User: The target is an AsnC/Lrp family transcriptional regulator from Paracoccaceae: MRCVFVQFRCQPGKTYEVADAIYAREVVSELYSTSGDYDLIAKVYIPEEADVGHWLTGALFDIPGISRTLTTMTFKAF

The starting antibody Fv, numbered sequentially along each chain, is: VH: QVQLVQSGAEVKKPGASVKVSCKAFGYTYTFQGIHWVRQAPGQGLEWVGWIRPDNGNTNYAQKFQGRVTMTRDTSISTAYMELSRLRSDDTAVYYCARPGDLTPYLAIWGQGTMVTVSS VL: DIQMTQSPSSVSASVGDRVTIACRASESISNFLNWYQQRPGKAPQLLIYAASNLQSGVPSRFSGSGSGTDFTLTINSLQPEDFATYYCQQYYTSPRTFGGGTKLEIK

Predicted structure:
């Protein structure tokens, strides 16, 4: 349906635990560890009718060990 | 109609292998996994593992690591679970299950496949 | 692995009774807990997701509560069709472990 990209900054030593939890939610087609200010990036599918902010909070952002997120909305795929 | 249809019952001797199939109908997101759960007679549910149909990645419960292999054939929308070196305590109903679209909750279950291991 | 402990292992009750089933996780799983109902000879059916949300089509006499390590399924005003086995399952991380089950029997 809708696709967004979410970057996650994790608490020290928590990145692999957080990645496993994100992956277990089965709403992520791709998940990578990254360098820079964030530790993970995910390609996330969101139901068309859902409020993006509320849905992401319930599905992903409540996972313990996440210190910061950045959500990049998408509009058109080429 | 979203549904999972499993192969028929199997009777095996100790030391053999069994391969159970699970054909999926009406599914959109192939990155959502097909999970396998077993239940010995009179016992509870036990998660065996899962496979992502899109890339074939698997995750197995530690108890089954080394004896279970999960595969899929995307051309016929079918997942497989193979359990080797069977013992009598592997006698169980084996279910495949998957989440509803874009949820993590196992809402859709196959009918189950009875695997009996006896001499 | 996160171990899930259910209590009691069985309970006898009458139609119309209120029953409470407990589930405890060996470490915090936030609210990432499901409840399933399994009738004899049938596959499990999802009742509750995210600890407290009713799956579509589930009667309102079912409710779930809890977070962290301690969770509860409550069935108000039992009906004949509610006599089944109930399982909790955590989906916080792999492996997705189940509780041992609680068999609800007619008194």
């Amino acid at each position: 349906m809708r696709c967004v990209f979410v970057q996650f900054r994790c608490q020290p030593g928590k990145t692999y635990e957080v990645a496993d939890a994100i992956y277990a939610r089965e709403v992520v087609s791709e998940l990578y560890s990254t360098s820079g200010d964030y530790d993970l990036i995910a390609k996330v599918y969101i139901p068309e009718e859902a409020d993006v902010g509320h849905w992401l909070t319930g599905a992903l952002f409540d996972i313990p060990g996440i210190s910061r997120t950045l959500t990049t909305m998408t509009f058109k795929a080429f | 109609q979203v549904q999972l249809v499993q192969s028929g019952a199997e009777v095996k001797k100790p030391g053999a292998s069994v391969k159970v199939s699970c054909k999926a109908f009406g599914y959109t997101y192939t990155f959502q996994g097909i999970h396998w759960v077993r239940q010995a007679p009179g016992q509870g549910l036990e998660w065996v593992g899962w496979i992502r149909p899109d890339n074939g990645n698997t995750n197995y419960a530690q108890k089954f690591q080394g004896r279970v292999t999960m595969t899929r054939d995307t051309s016929i929308s079918t997942a497989y679970m193979e359990l080797s070196r069977l013992r009598s305590d592997d006698t169980a109903v084996y279910y495949c299950a998957r989440p509803g679209d874009l949820t993590p909750y196992l809402a859709i279950w196959g009918q189950g496949t009875m695997v009996t291991v006896s001499s | 692995d996160i171990q899930m402990t259910q209590s009691p292992s069985s309970v006898s009750a009458s139609v119309g009774d209120r029953v409470t089933i407990a589930c405890r996780a060996s470490e915090s799983i936030s609210n990432f807990l499901n409840w399933y109902q399994q009738r004899p000879g049938k596959a499990p059916q999802l009742l509750i997701y995210a600890a407290s949300n009713l799956q579509s089509g589930v009667p309102s006499r079912f409710s779930g509560s809890g977070s962290g390590t301690d969770f509860t399924l409550t069935i108000n005003s039992l009906q004949p069709e509610d006599f089944a086995t109930y399982y909790c399952q955590q989906y916080y991380t792999s492996p997705r472990t189940f509780g041992g089950g609680t068999k609800l029997e007619i008194k």

Expert: Every structure and binding outcome here is a prediction, with no measurement behind it.

User: Heavy-chain His35 hydrogen-bonds to target Glu26, and light-chain Ser30 grazes target Asp62. Any binding benefit from changing histidine 35 to threonine and serine 30 to glycine?

Expert: None. The pair is a predicted liability, so the starting design remains the reference. Thr35 keeps the bond, but the pose shifts. Heavy-chain Trp47 reaches target Glu26, while heavy-chain Phe31 loses target Glu26, Val27 and Val28, which may explain the cost.

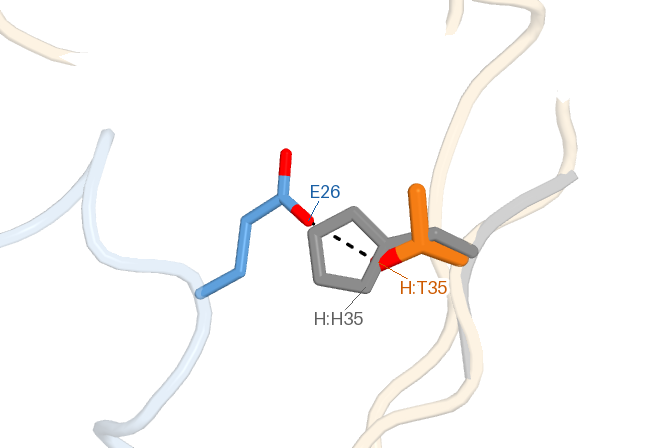
Heavy-chain histidine 35 to threonine beside target Glu26, with the old binder overlaid on the new pose (old side chain gray, new orange, target blue). Only one of the repeated predictions is pictured each time, with dashes for its possible hydrogen bonds; the description keeps to bonds found in a majority of the models.

User: Heavy-chain Tyr29 brushes target Met1, and light-chain Phe32 rests against target Arg25, Asp62 and Ile63. Tell me whether changing tyrosine 29 and phenylalanine 32 to isoleucine affects binding.

Expert: It isn't predicted to, and the reference stays. Ile32 retains only Arg25, which loses its bond to light-chain Tyr91. Closer packing of Ile29 against Met1 may compensate.

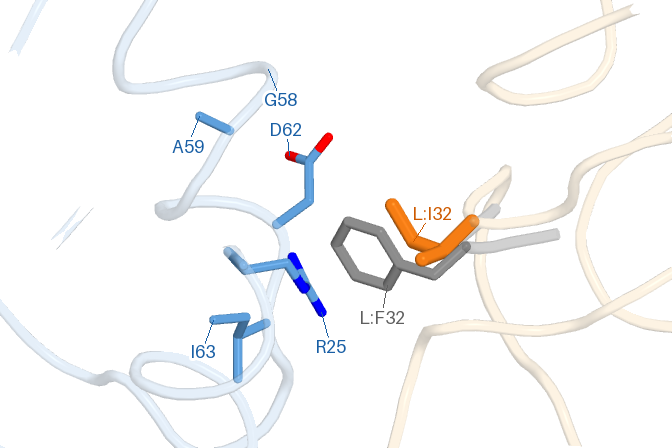
Light-chain phenylalanine 32 to isoleucine near target Arg25, Asp62 and Ile63.

User: Heavy-chain Asp54 has no lasting contact, and heavy-chain Pro99 lies against target Glu26. How would aspartate 54 to methionine with proline 99 to serine change engagement?

Expert: It weakens predicted engagement, so neither is kept. Met54 meets target Ser29 and Ser99 hydrogen-bonds to Glu26, but heavy-chain Gln32 loses its bond to Glu26's backbone. Proline's rigidity may help shape this site.

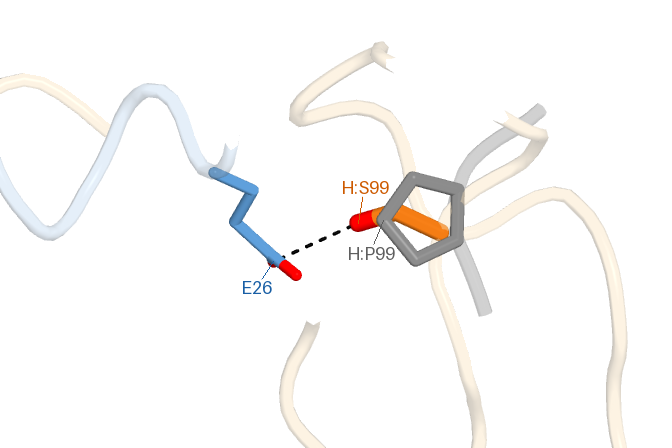
Heavy-chain proline 99 to serine beside target Glu26.

User: Say we change heavy-chain glycine 100 to alanine and light-chain asparagine 31 to lysine, neither in steady contact with the target. Gain, loss, or no real change?

Expert: No real change in computed binding, probably because neither new residue engages the target either. The reference stands.

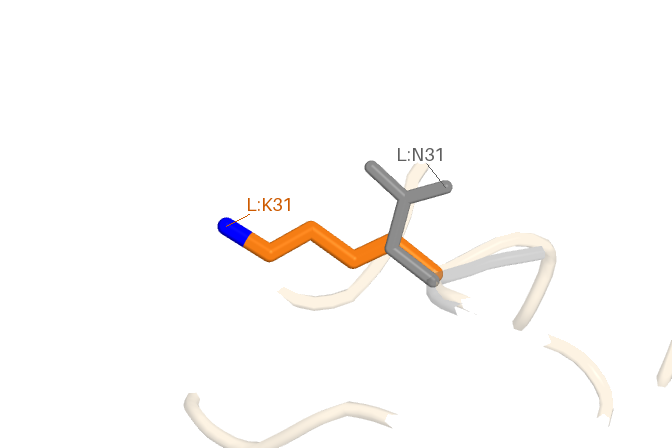
Light-chain asparagine 31 to lysine, with no target residue nearby.

User: Heavy-chain Asn57 skims target Tyr23, and heavy-chain Thr103 skims target Arg25 and Glu26. Any benefit from asparagine 57 to tryptophan with threonine 103 to phenylalanine?

Expert: None. Predicted binding weakens, and both are dropped. Trp57 packs against Tyr23 and Phe103 against target Trp55, so the contacts don't explain the loss.

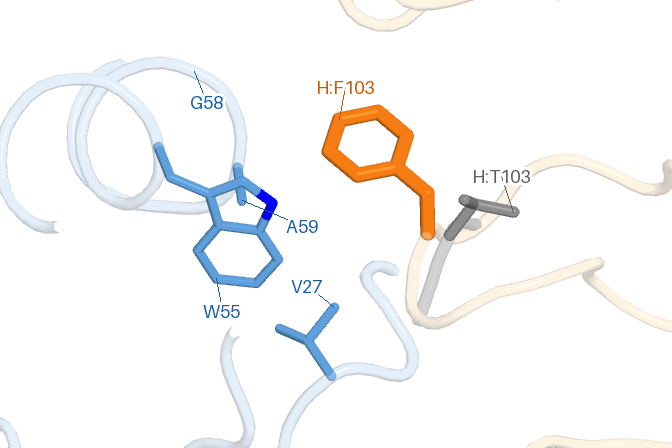
Heavy-chain threonine 103 to phenylalanine near target Val27 and Trp55.

User: Light-chain Thr93 lightly touches target Asp20 and Ala24, while light-chain Ser94 has no stable partner. Does threonine 93 to arginine with serine 94 to isoleucine affect binding?

Expert: It seems to: predicted binding improves greatly, and this design becomes the reference. Ile94 settles against Ala24, Arg93 only grazes it, and heavy-chain Leu102 gains target Ile46. Covering alanine's methyl group with a hydrophobic side chain plausibly helps, though neither replacement is tested alone.

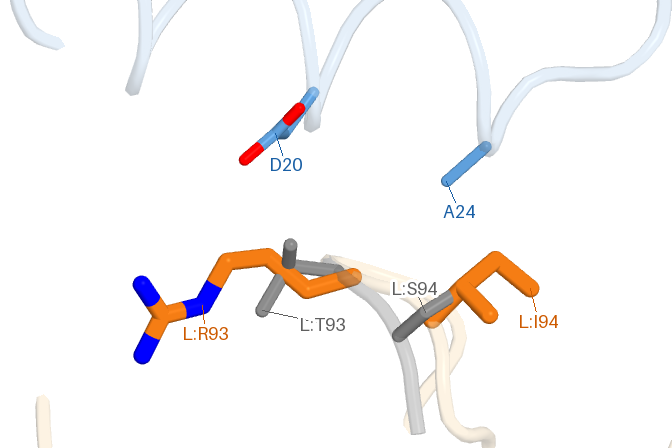
Light-chain threonine 93 to arginine and serine 94 to isoleucine beside target Asp20 and Ala24.

User: Heavy-chain Asn59 brushes target Tyr23. Light-chain Tyr92 contacts target Ala21 and Pro64, and its backbone bonds to target Arg25. How would asparagine 59 to aspartate with tyrosine 92 to arginine change engagement?

Expert: It weakens modelled engagement, so the reference holds. Asp59 makes no steady contact. Arg92 keeps the backbone bond but loses the packing and brings a positive charge close to Arg25, suggesting repulsion.

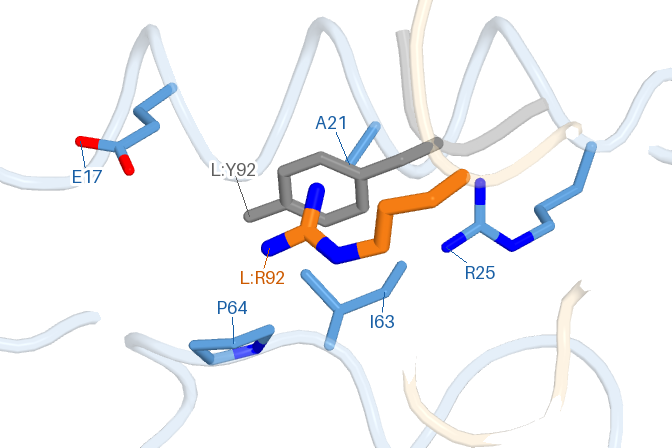
Light-chain tyrosine 92 to arginine near target Ala21, Arg25 and Pro64.

User: Heavy-chain Phe31 covers target Glu26 through Ser29 and Tyr45, and heavy-chain Gln32 bonds to Glu26's backbone. Say we change both phenylalanine 31 and glutamine 32 to histidine. Gain, loss, or no real change?

Expert: A large predicted loss, and neither is kept. The pose is too uncertain to assign contacts. Histidine may be too small and polar to replace phenylalanine, or unable to reproduce glutamine's bond.

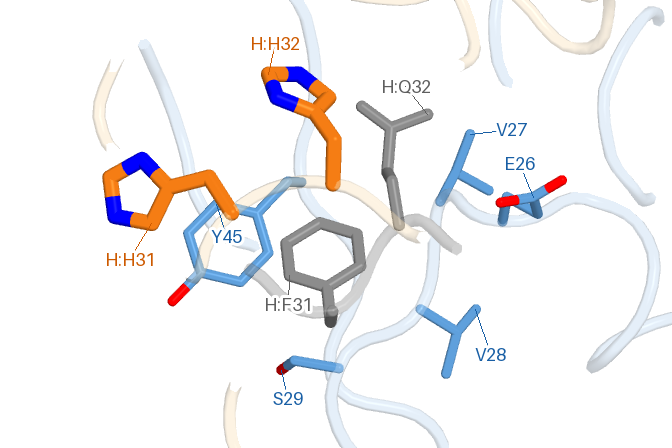
Heavy-chain phenylalanine 31 and glutamine 32 to histidine, overlaid on the earlier pose beside target Glu26 through Ser29 and Tyr45.

User: Any benefit from heavy-chain asparagine 55 to threonine with light-chain proline 95 to serine? Neither old residue steadily touches the target.

Expert: Yes, a predicted benefit, making this the reference. Neither new residue makes steady contact, but light-chain Ile94 now also packs against target Asp20 and Tyr23, and its backbone bonds to Asp20. Removing the neighboring proline may let the loop settle closer, although Thr55 could contribute.

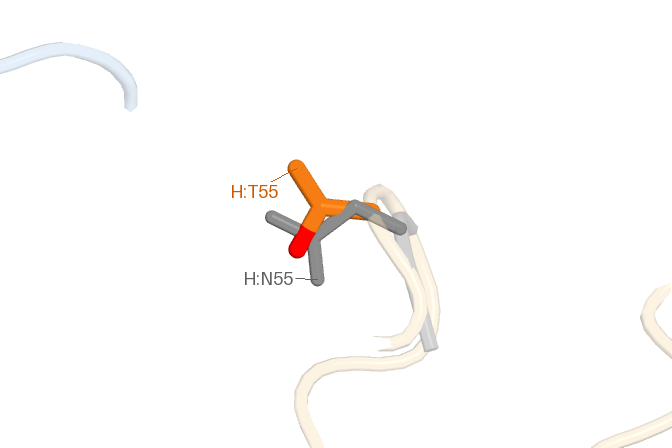
Heavy-chain asparagine 55 to threonine, with no target residue nearby.

User: Heavy-chain Leu102 lies against target Tyr45, Ile46 and Pro47. Light-chain Arg96 bonds to target Ala24's backbone and forms a salt bridge with target Glu26. How would leucine 102 to aspartate with arginine 96 to asparagine change engagement?

Expert: It weakens predicted engagement, and the reference stays. Both positions lose their contacts. Heavy-chain Trp50 and Asn57 gain hydrogen bonds, apparently too little to offset the missing hydrophobic packing and charge pairing.

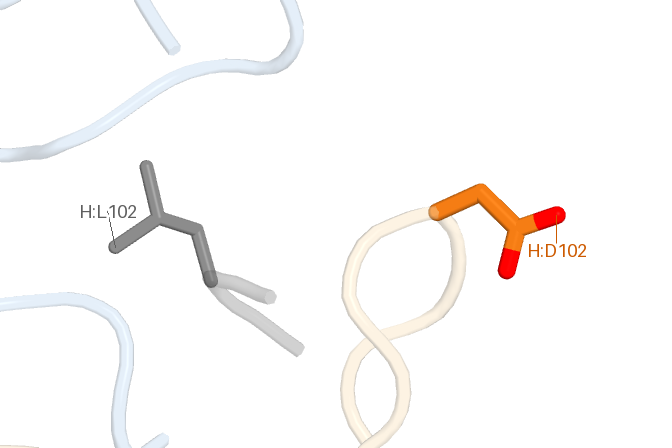
Heavy-chain leucine 102 to aspartate, with the old binder overlaid on the new pose and no target residue nearby.

User: On this reference, tell me whether heavy-chain glycine 100 to alanine with light-chain asparagine 31 to lysine affects binding. Both positions still lack stable contacts.

Expert: It doesn't appear to in the predictions, likely because the new side chains again find no partner. Neither is adopted.

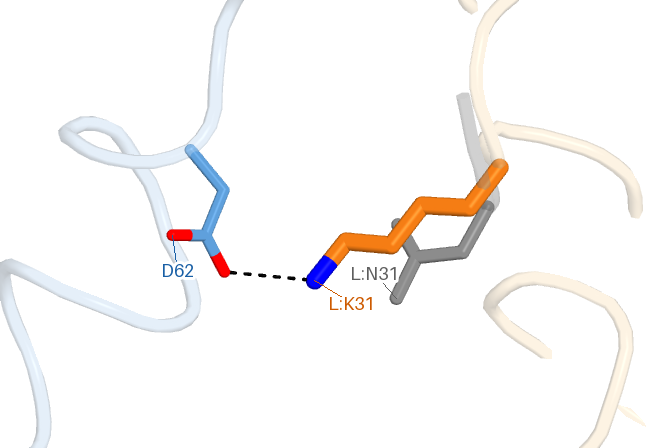
Light-chain asparagine 31 to lysine near target Asp62.

User: Heavy-chain Thr30 has no lasting contact. Light-chain Tyr92 now bonds to target Glu17, besides contacting target Ala21 and Arg25. How would threonine 30 to proline with tyrosine 92 to leucine change engagement?

Expert: It leaves computed engagement about the same, so the reference stands. Pro30 stays out of contact, and Leu92 keeps only the backbone bond to Arg25, suggesting that the tyrosine ring is dispensable.

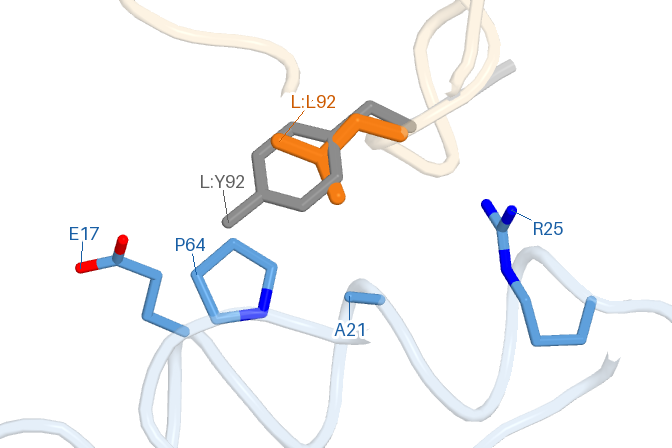
Light-chain tyrosine 92 to leucine near target Glu17, Ala21 and Arg25.

User: Say we pair light-chain tyrosine 92 to leucine with heavy-chain asparagine 57 to lysine, where the asparagine grazes target Tyr23. Gain, loss, or no real change?

Expert: No real change is predicted, and neither is kept. Lys57 still only grazes Tyr23, and Leu92 again preserves the backbone bond. This suggests the earlier Arg92 design suffers from its charge or the accompanying Asp59, more than from losing the ring.

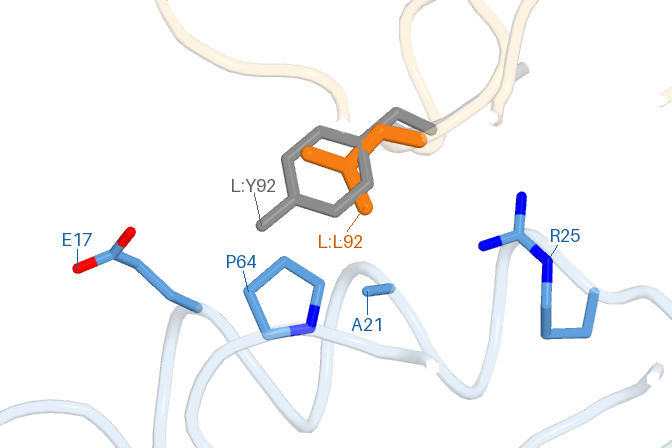
Light-chain tyrosine 92 to leucine beside target Glu17, Ala21, Arg25 and Pro64.

User: Any benefit from heavy-chain asparagine 57 to lysine, at the edge of target Tyr23, with heavy-chain glycine 100 to alanine, which sits clear of the target?

Expert: No predicted benefit, no harm, and no new reference. Neither new residue holds a contact, so both positions seem peripheral.

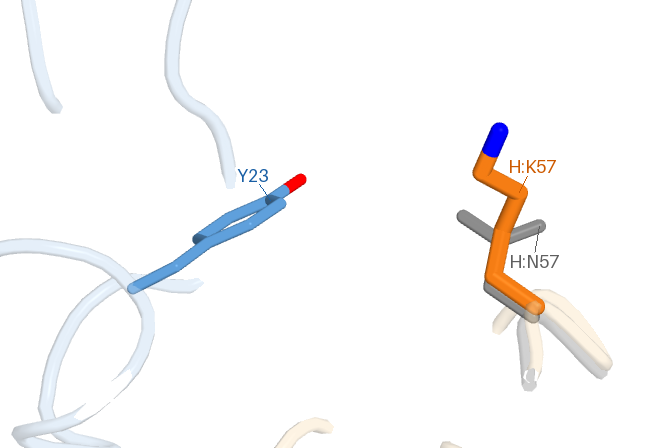
Heavy-chain asparagine 57 to lysine near target Tyr23.

User: Heavy-chain Leu102 covers target Tyr45 through Pro47, and light-chain Phe32 meets target Arg25 and Ile63. Does leucine 102 to glutamate with phenylalanine 32 to leucine affect binding?

Expert: It seems to: predicted binding weakens greatly, so both are dropped. Glu102 touches target Met1 and Pro47 but loses Tyr45 and Ile46, while Leu32 retains only Arg25. Heavy-chain Gln32 and Pro104 also release target Glu26 and Arg25, respectively. Since an earlier design tolerates light-chain Ile32, a charge on the hydrophobic patch is the likelier cause, though it isn't isolated.

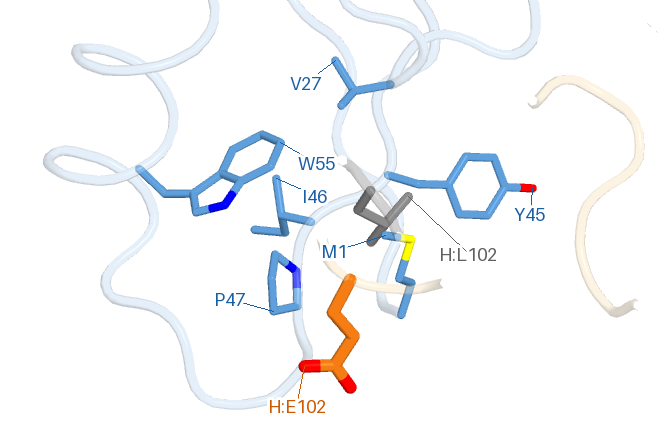
Heavy-chain leucine 102 to glutamate near target Met1, Tyr45, Ile46 and Pro47.

User: Which design is best overall, and what does this target want?

Expert: The best carries heavy-chain Thr55 and light-chain Arg93, Ile94 and Ser95, and is predicted to bind far better than the start: VH: QVQLVQSGAEVKKPGASVKVSCKAFGYTYTFQGIHWVRQAPGQGLEWVGWIRPDTGNTNYAQKFQGRVTMTRDTSISTAYMELSRLRSDDTAVYYCARPGDLTPYLAIWGQGTMVTVSS VL: DIQMTQSPSSVSASVGDRVTIACRASESISNFLNWYQQRPGKAPQLLIYAASNLQSGVPSRFSGSGSGTDFTLTINSLQPEDFATYYCQQYYRISRTFGGGTKLEIK

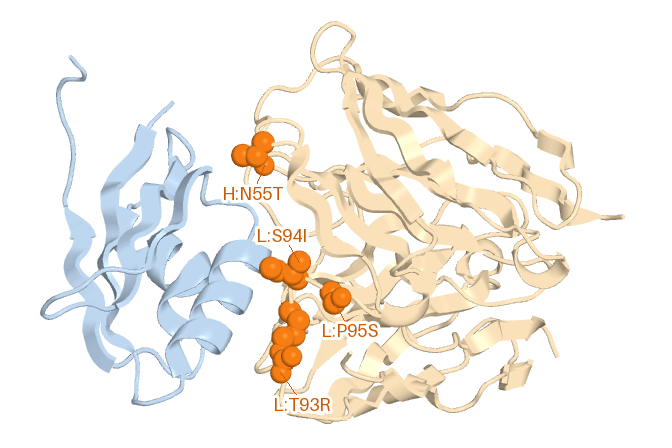
The final complex, with the target pale blue, the binder pale orange and side chains differing from the start as orange spheres.

The predictions favor surrounding target Glu26 with a positive charge from light-chain Arg96 and hydrogen bonds from heavy-chain Gln32, His35 and the Gly33 backbone. Target Arg25 takes backbone bonds from light-chain residues 91 and 92, while heavy-chain Trp50 and Arg52 hold target Tyr23.

Around this polar center, they favor an aromatic ring at heavy-chain 31, a hydrophobic side chain at heavy-chain 102 against target Tyr45 through Pro47, and another at light-chain 94 against target Ala24, perhaps helped by having no proline next to it.

They disfavor designs with acids at heavy-chain 102, arginine at light-chain 92, histidines at heavy-chain 31 and 32, or bulky aromatics at heavy-chain 57 and 103. Because every replacement comes paired, each single-position preference remains an inference.